# A helical minibinder against a Geotrichum candidum glutaredoxin domain

The target was a glutaredoxin domain-containing protein from Geotrichum candidum. Its site combined an exposed tyrosine loop, the start of the following helix and a neighboring charged patch. All structures and binding effects described here came from computation, and none was measured.

Target sequence: MANQQLRAKIEATIKEFPVVVYSKSYCPYCQRTKALLRSLDVEGLKVFELDTLGDEGKQIQDELYEITGQRTVPNIFIGGKHIGGNSDLQQLESSGKLKDLLKEAGAL

Starting binder, 76 residues: SKEVERLLLEIYRQVMANPELAPEYRPIVLRLMEEYRRLLEADGGRDNDVRDFLDDAKAMRSFLEEEMQKVAEANQ

Predicted structure:
């Protein structure tokens, strides 16, 4: 059952911030995602460490699965678009497309 | 659960057995083990929470396996 109020909050967050990463502090793929984005000096990066948010963090992860079909972290959004996980982000960087997406989102 | 505990021990042993991995990844593995302890304290681990944690631990194992291959190739 979807949490309609939480979904609206997530959707507003994704729209408000140029780059949003849903993360867990013990996740090494999340660290790679954060390291790449920080190396590019991204403006408007919002990171949620879900493991530090108790039950709300678990509810967010469930709702992200409902919204995107992806349960795993990192769960990455750029300019309101669902990017996917670390492998998807790294693929965008290696193909030369990541900076263009970040510029479109206003993060560069 | 016993499956999660065995996996966490495997992950820890992997990191400690590889001196090239231990400085960088020991803190992360300890953080993962601490998260499991917190999960058990909350309510003994709900089934969905244990499943999600198991997935997180499997991802850590996969990541470390990749890192071990890189280290092995570098230590020729």
């Amino acid at each position: 059952m979807a949490n309609q109020q939480l979904r609206a909050k997530i959707e507003a967050t994704i729209k408000e911030f140029p780059v949003v990463v849903y993360s867990k502090s013990y996740c090494p793929y999340c660290q790679r995602t954060k390291a790449l984005l920080r190396s590019l000096d991204v403006e408007g990066l919002k990171v949620f460490e879900l493991d530090t948010l108790g039950d709300e963090g678990k509810q967010i992860q469930d709702e992200l699965y409902e919204i995107t079909g992806q349960r795993t972290v990192p769960n990455i959004f750029i300019g309101g678009k669902h990017i996917g996980g670390n492998s998807d982000l790294q693929q965008l960087e290696s193909s030369g497309k990541l900076k263009d997406l970040l510029k479109e989102a206003g993060a560069l | 659960s016993k499956e999660v505990e065995r996996l966490l021990l495997e992950i820890y042993r992997q990191v400690m057995a590889n001196p090239e991995l231990a400085p960088e990844y020991r803190p992360i593995v300890l953080r993962l083990m601490e998260e499991y302890r917190r999960l058990l304290e909350a309510d003994g681990g709900r089934d969905n929470d244990v499943r999600d944690f198991l997935d997180d631990a499997k991802a850590m194992r996969s990541f470390l396996e990749e890192e071990m291959q890189k280290v092995a190739e570098a230590n020729q």

The binder began with helices 2 and 3 against the target's Tyr26, Pro28 and Tyr29. Each candidate was built on, and compared with, the best design so far, called the baseline.

## The Tyr26 loop and the adjoining helix

The first candidate was R31M/F63M. Binder Arg31 had packed on target Tyr26, hydrogen-bonded to Ser25 and formed a salt bridge with Asp51, while binder Phe63 lay against target Pro28, Tyr29 and Arg32. The pair was judged likely to be very detrimental to binding. No reliable pose emerged, perhaps because a polar anchor and an aromatic contact went together.

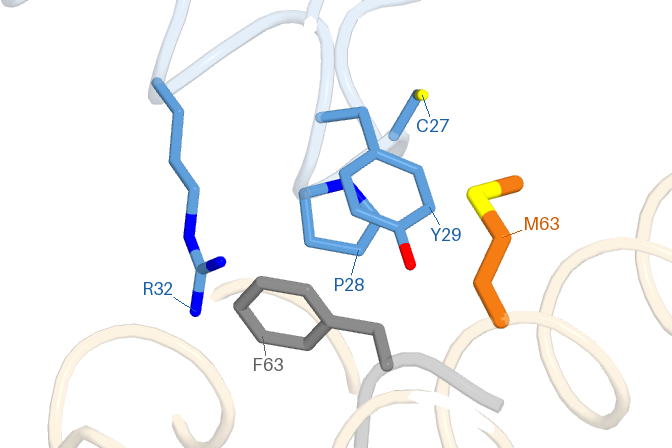
F63M near target Pro28, Tyr29 and Arg32, with the old side chain gray, the new one orange and target residues blue. Only one of the repeated predictions is pictured each time, with dashes for its possible hydrogen bonds; the description keeps to bonds found in a majority of the models.

F63W alone enlarged that same aromatic side chain. It was expected to make binding about the same. Tryptophan kept the same target partners, and new packing by binder Asp52 and Ala59 may have offset the lost salt bridge between binder Glu67 and target Arg32.

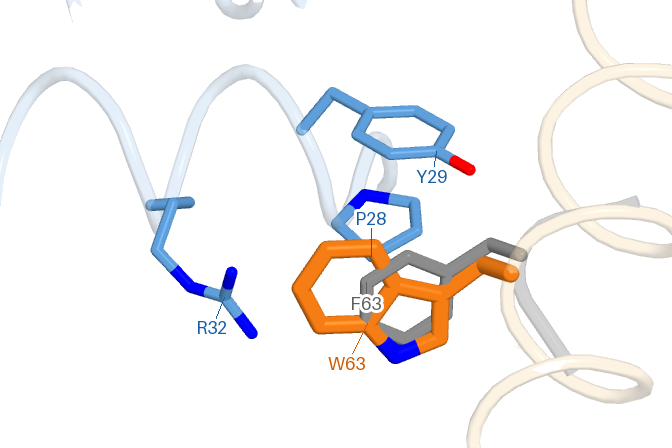
F63W beside target Pro28, Tyr29 and Arg32.

M60L/S62V changed binder Met60, which rested on target Pro28, and Ser62, which grazed target Tyr29. In the modelled complex, this candidate bound less favorably than the baseline. The new side chains made much the same contacts, leaving the loss unexplained.

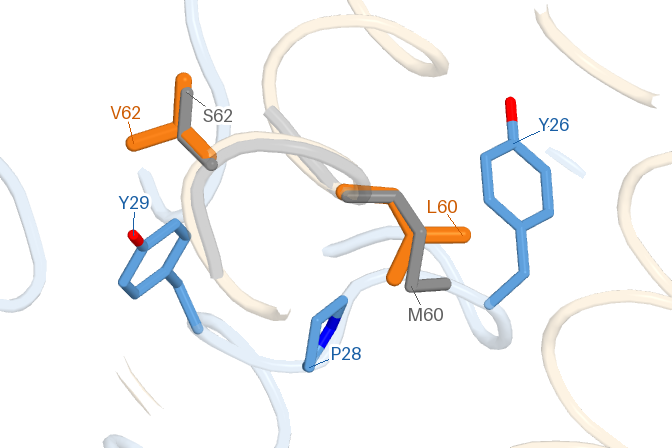
M60L/S62V with target Tyr26, Pro28 and Tyr29.

F53M replaced a helix 3 phenylalanine that only brushed target Tyr26. It improved predicted binding and entered the baseline. Methionine made no lasting target contact, but binder Arg46 gained a salt bridge to target Asp62, and binder Asn48 and Asp52 packed on target Arg71. The benefit was probably indirect, through the seating of helix 3.

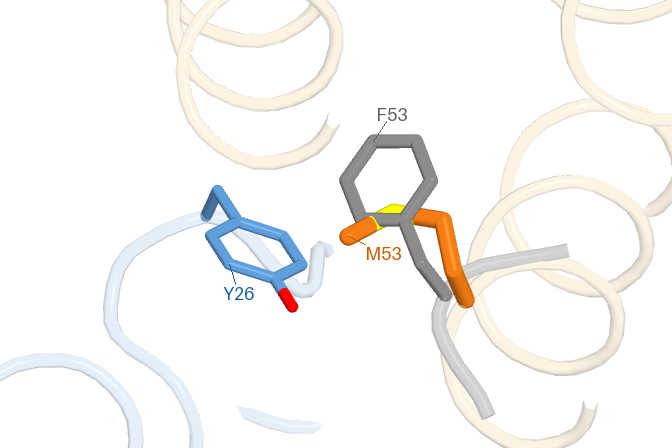
F53M near target Tyr26.

E35L/E67D altered binder Glu35, packed on target Tyr26, and Glu67, paired with target Arg32. Against the baseline, it ranked far lower for predicted binding. Leucine still met Tyr26, and aspartate kept the bridge while adding contacts with target Tyr29. However, the pose shifted, undoing the recent Arg46 and Asn48 contacts, which may have been the cost.

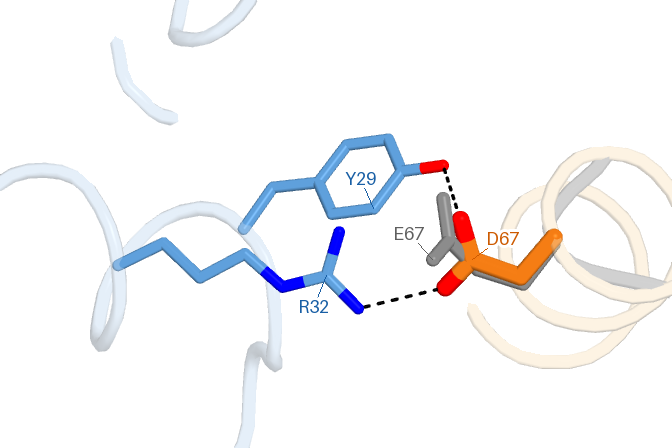
E67D with target Tyr29 and Arg32, the old binder superimposed on the new pose.

F63W was then tried on the Met53 baseline, where binder Phe63 touched target Pro28, Tyr29 and Arg32 and shared a backbone hydrogen bond with Tyr29. Here it was predicted to be detrimental. All those contacts persisted, so they offered no explanation.

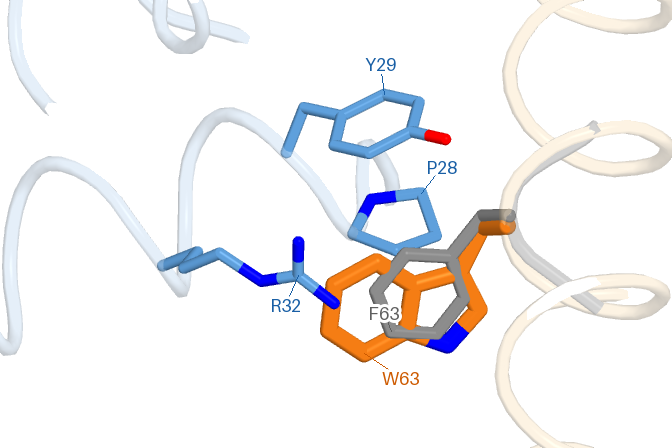
F63W against target Pro28, Tyr29 and Arg32.

R26Y/S62A changed binder Arg26, which had no stable target contact, and Ser62, at the edge of target Tyr29. The pair was expected to tighten binding, and both mutations were kept. The binder's new tyrosine made no steady contact either, but Ala62 packed on target Tyr29. Helix 1 residues Glu5, Leu8 and Leu9 now met target Tyr26, while binder Ile28 and Arg31 left it. That exchange plausibly helped, though neither mutation could be credited alone.

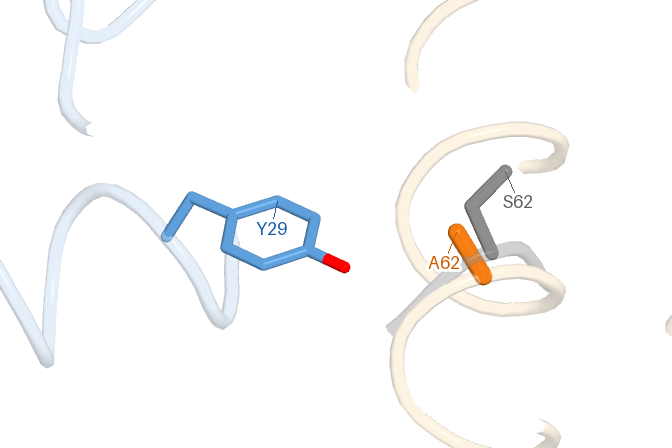
S62A beside target Tyr29.

## The rims around Tyr26 and Tyr29

E5Q/A62L replaced binder Glu5 and Ala62, which lay on target Tyr26 and Tyr29, respectively. The modelled candidate bound far less favorably. Both contacts survived, so the cause was unclear, although leucine may have been too bulky at position 62.

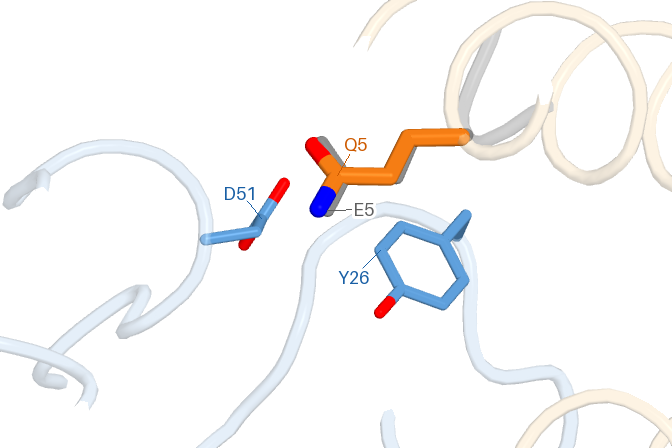
E5Q near target Tyr26 and Asp51.

L54Y/E67Q changed binder Leu54, which had no regular target partner, and Glu67, salt-bridged to target Arg32. Together they had essentially no effect on predicted binding, and the baseline stood. Tyr54 stayed off the target, Gln67 hardly reached Arg32, and binder Ala62 and Glu66 lost contacts with target Tyr29. The Glu67 bridge therefore seemed dispensable.

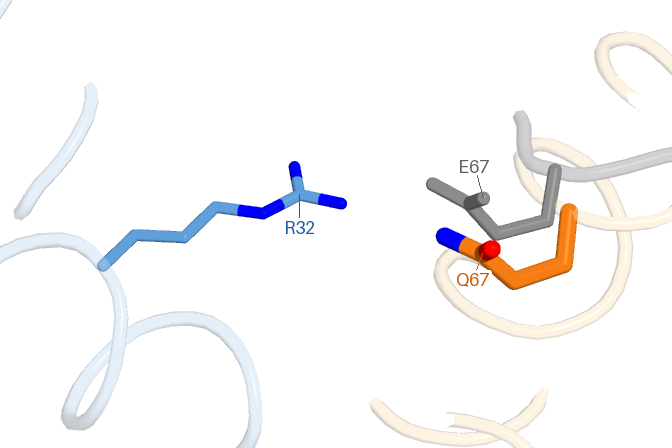
E67Q beside target Arg32.

E24F/F63W combined a change at binder Glu24, which made no sustained target contact, with another at Phe63, then packed on target Pro28 and backbone-bonded to Tyr29. It ranked far higher for predicted binding and became the baseline. Trp63 kept those contacts and added packing on Tyr29, while Phe24 had no steady target partner. Since F63W alone had not helped earlier baselines, the gain may have depended on Phe24 or on the changed arrangement of the helices.

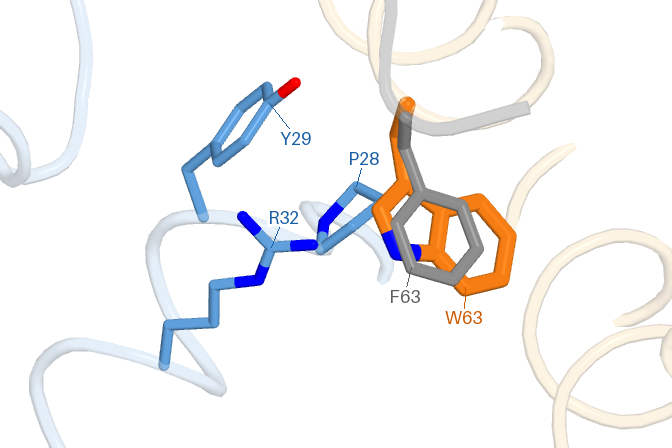
F63W with target Pro28, Tyr29 and Arg32.

E5V put a short, branched side chain where binder Glu5 lay on target Tyr26. It was judged likely to harm binding. Valine still touched the ring, so the contacts gave no clear reason, though its poorer helix propensity may have mattered.

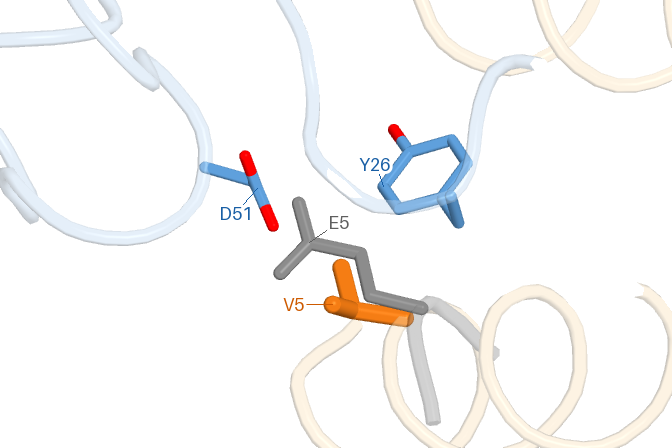
E5V near target Tyr26 and Asp51.

## The charged patch and the central contacts

N48F/A62F replaced binder Asn48, which hydrogen-bonded to target Asp62 and packed on Arg71, and binder Ala62, now only skimming target Tyr29. The pair was expected to weaken binding. Phe48 kept the packing but could not make the hydrogen bond, a plausible cost, and Phe62 gained no real hold on Tyr29.

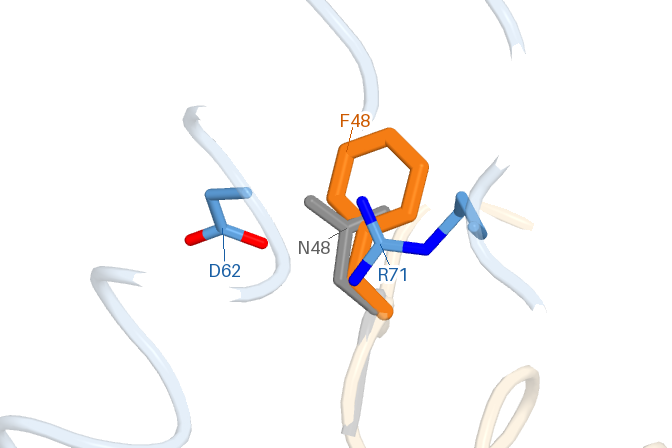
N48F between target Asp62 and Arg71.

D49Y removed a binder aspartate that packed and formed a salt bridge with target Lys58. In the model, it bound about as favorably as the baseline and was not kept. Tyrosine retained the packing, and binder Asn48 added packing on target Asp62, perhaps compensating for an exposed ion pair of modest value.

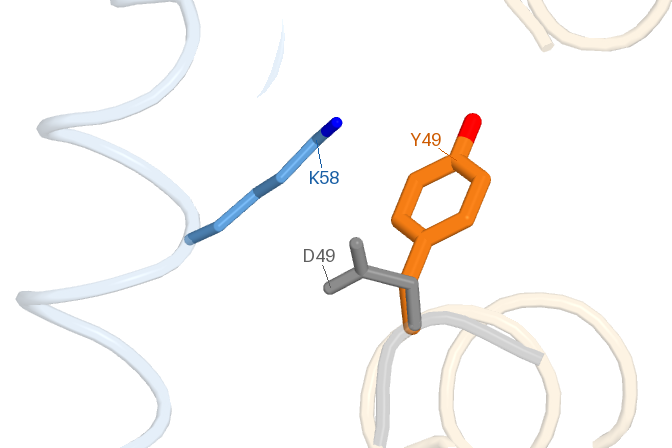
D49Y beside target Lys58.

N48Y/D56E changed binder Asn48, the partner of target Asp62 and Arg71, and binder Asp56. The latter packed on target Lys24 and Tyr26, with a salt bridge to the first and a hydrogen bond to the second. The mutations severely impaired predicted binding. Glu56 kept the bridge but lost the hydrogen bond, Tyr48 made only glancing contacts, and binder Asp52 lost its bridge to target Arg71. The polar network probably needed the shorter side chains.

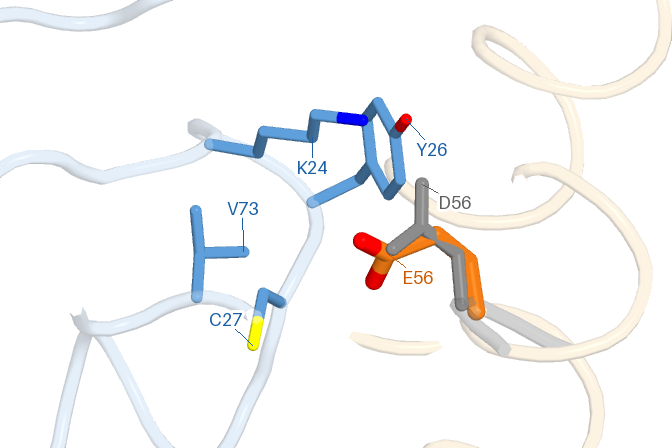
D56E among target Lys24, Tyr26, Cys27 and Val73.

W63Y shrank the binder ring covering target Pro28 and Tyr29. It ranked below the baseline for predicted binding. Tyrosine kept the Pro28 contact and the backbone hydrogen bond but no longer packed on Tyr29, suggesting that this baseline benefited from tryptophan's wider reach.

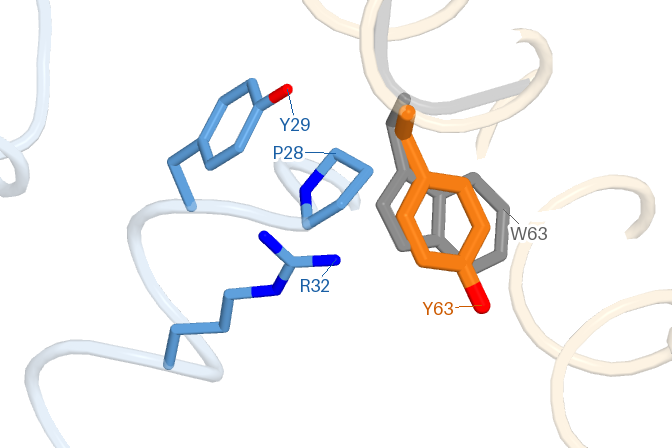
W63Y with target Pro28, Tyr29 and Arg32.

## The helix 1 and helix 3 faces

L9Y/D56E changed binder Leu9, packed on target Tyr26, and Asp56, which held both that tyrosine and target Lys24. The pair was predicted to be highly detrimental. Tyr9 still packed on Tyr26, but Glu56 again lost the hydrogen bond, and binder Asp55 left target Thr72. The repetition cast suspicion on glutamate's extra length, although D56E was never tested alone.

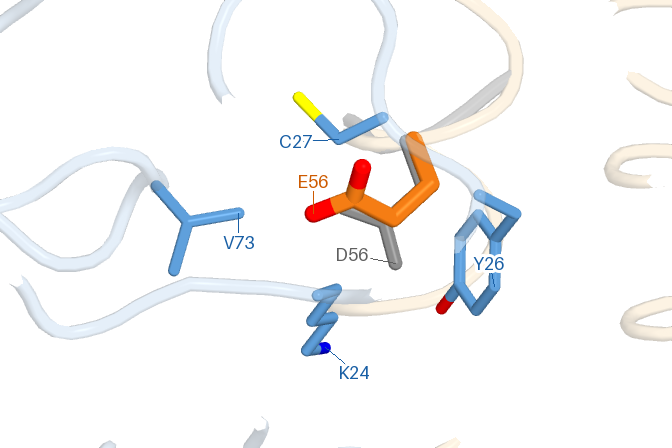
D56E near target Lys24, Tyr26, Cys27 and Val73.

L9Q/E66K replaced binder Leu9, on target Tyr26, and Glu66, which packed and hydrogen-bonded with target Tyr29 and formed a salt bridge with Arg32. It was expected to make binding much weaker. Gln9 kept the packing and gained hydrogen bonds to target Ser25 and Asp51, but Lys66 scarcely reached Tyr29, and binder Trp63 lost its backbone hydrogen bond. Reversing the charge near Arg32 may have outweighed the new bonds.

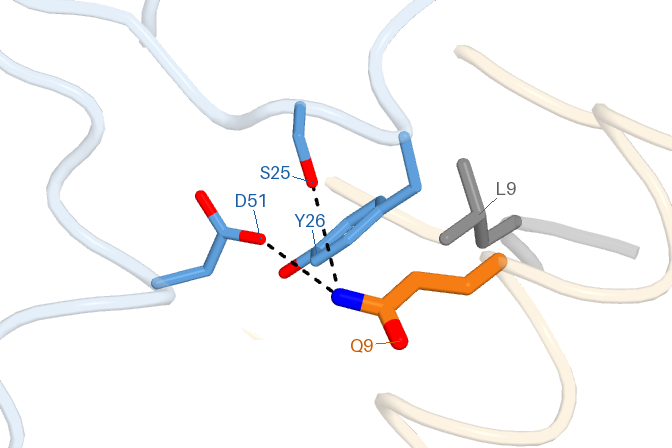
L9Q with target Ser25, Tyr26 and Asp51.

A59S added a hydroxyl to binder Ala59, which sat against target Tyr29. The modelled candidate bound about as well as the baseline and was not adopted. Serine packed there too, apparently small enough to fit.

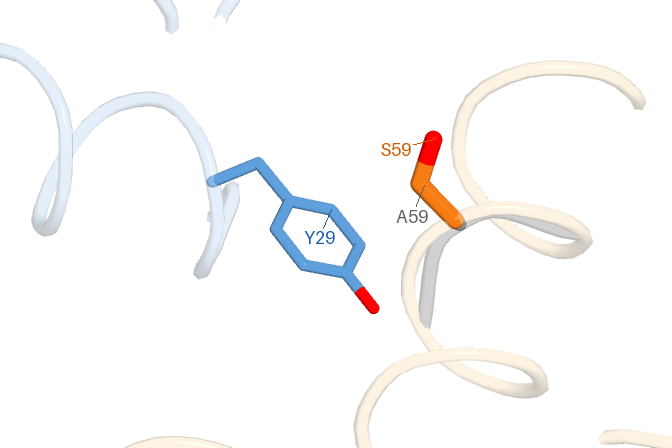
A59S against target Tyr29.

L8Q/A62V changed binder Leu8, packed on target Tyr26, and Ala62, at the fringe of target Tyr29. It greatly impaired predicted binding. No dependable pose remained to inspect, but losing a hydrophobic contact, adding a branched side chain to helix 3, or both could have been responsible.

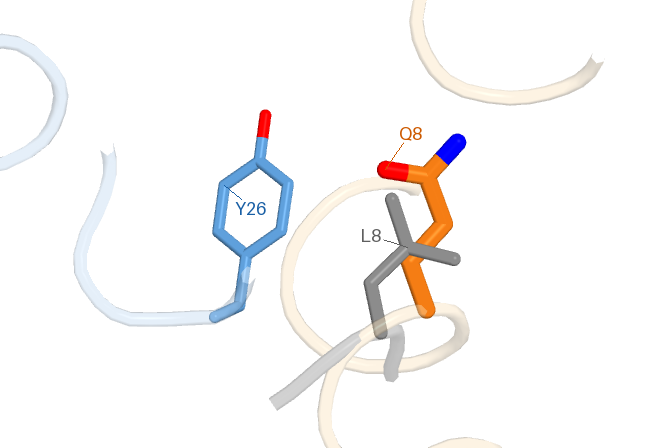
L8Q near target Tyr26.

## What the target wanted from a binder

The best design was the E24F/F63W candidate, which also carried R26Y, F53M and S62A. It ranked far above the start for predicted binding, with a confidently modelled interface.

Final binder: SKEVERLLLEIYRQVMANPELAPFYYPIVLRLMEEYRRLLEADGGRDNDVRDMLDDAKAMRAWLEEEMQKVAEANQ

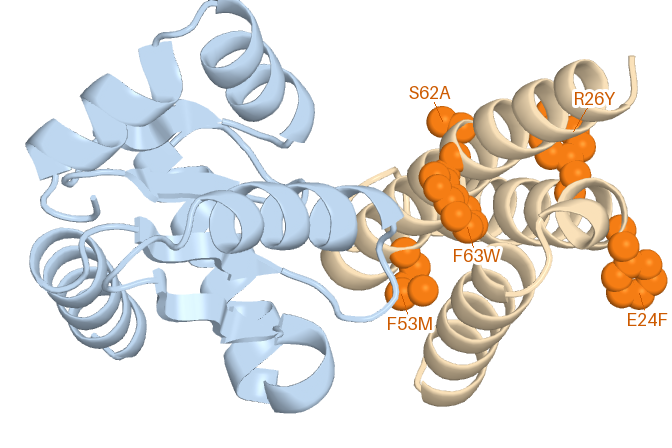
The whole final complex, with the target pale blue, the binder pale orange and side chains that differ from the start as orange spheres.

The predictions favored enclosing target Tyr26 with binder Glu5, Leu8 and Leu9, while the short carboxylate of Asp56 held both its hydroxyl and target Lys24. Target Pro28 and Tyr29 suited broad nonpolar cover from binder Tyr12, Met60 and Trp63, with tryptophan preferred only in the later setting. Small residues suited binder positions 59 and 62, and every candidate with something larger than serine at 62 fared worse, though always alongside another mutation.

At the edges, the models favored binder Glu66 facing target Tyr29 and Arg32, and binder Asn48 and Asp52 facing target Asp62 and Arg71. The charges at binder positions 49 and 67 appeared expendable. They disfavored valine at 5 and, on the evidence of paired mutations, glutamate at 56, lysine at 66, aromatics at 48 and glutamine in place of Leu8 or Leu9. Every predicted gain included a residue with no steady target contact, at binder position 24, 26 or 53, suggesting that the way the helices were presented also mattered.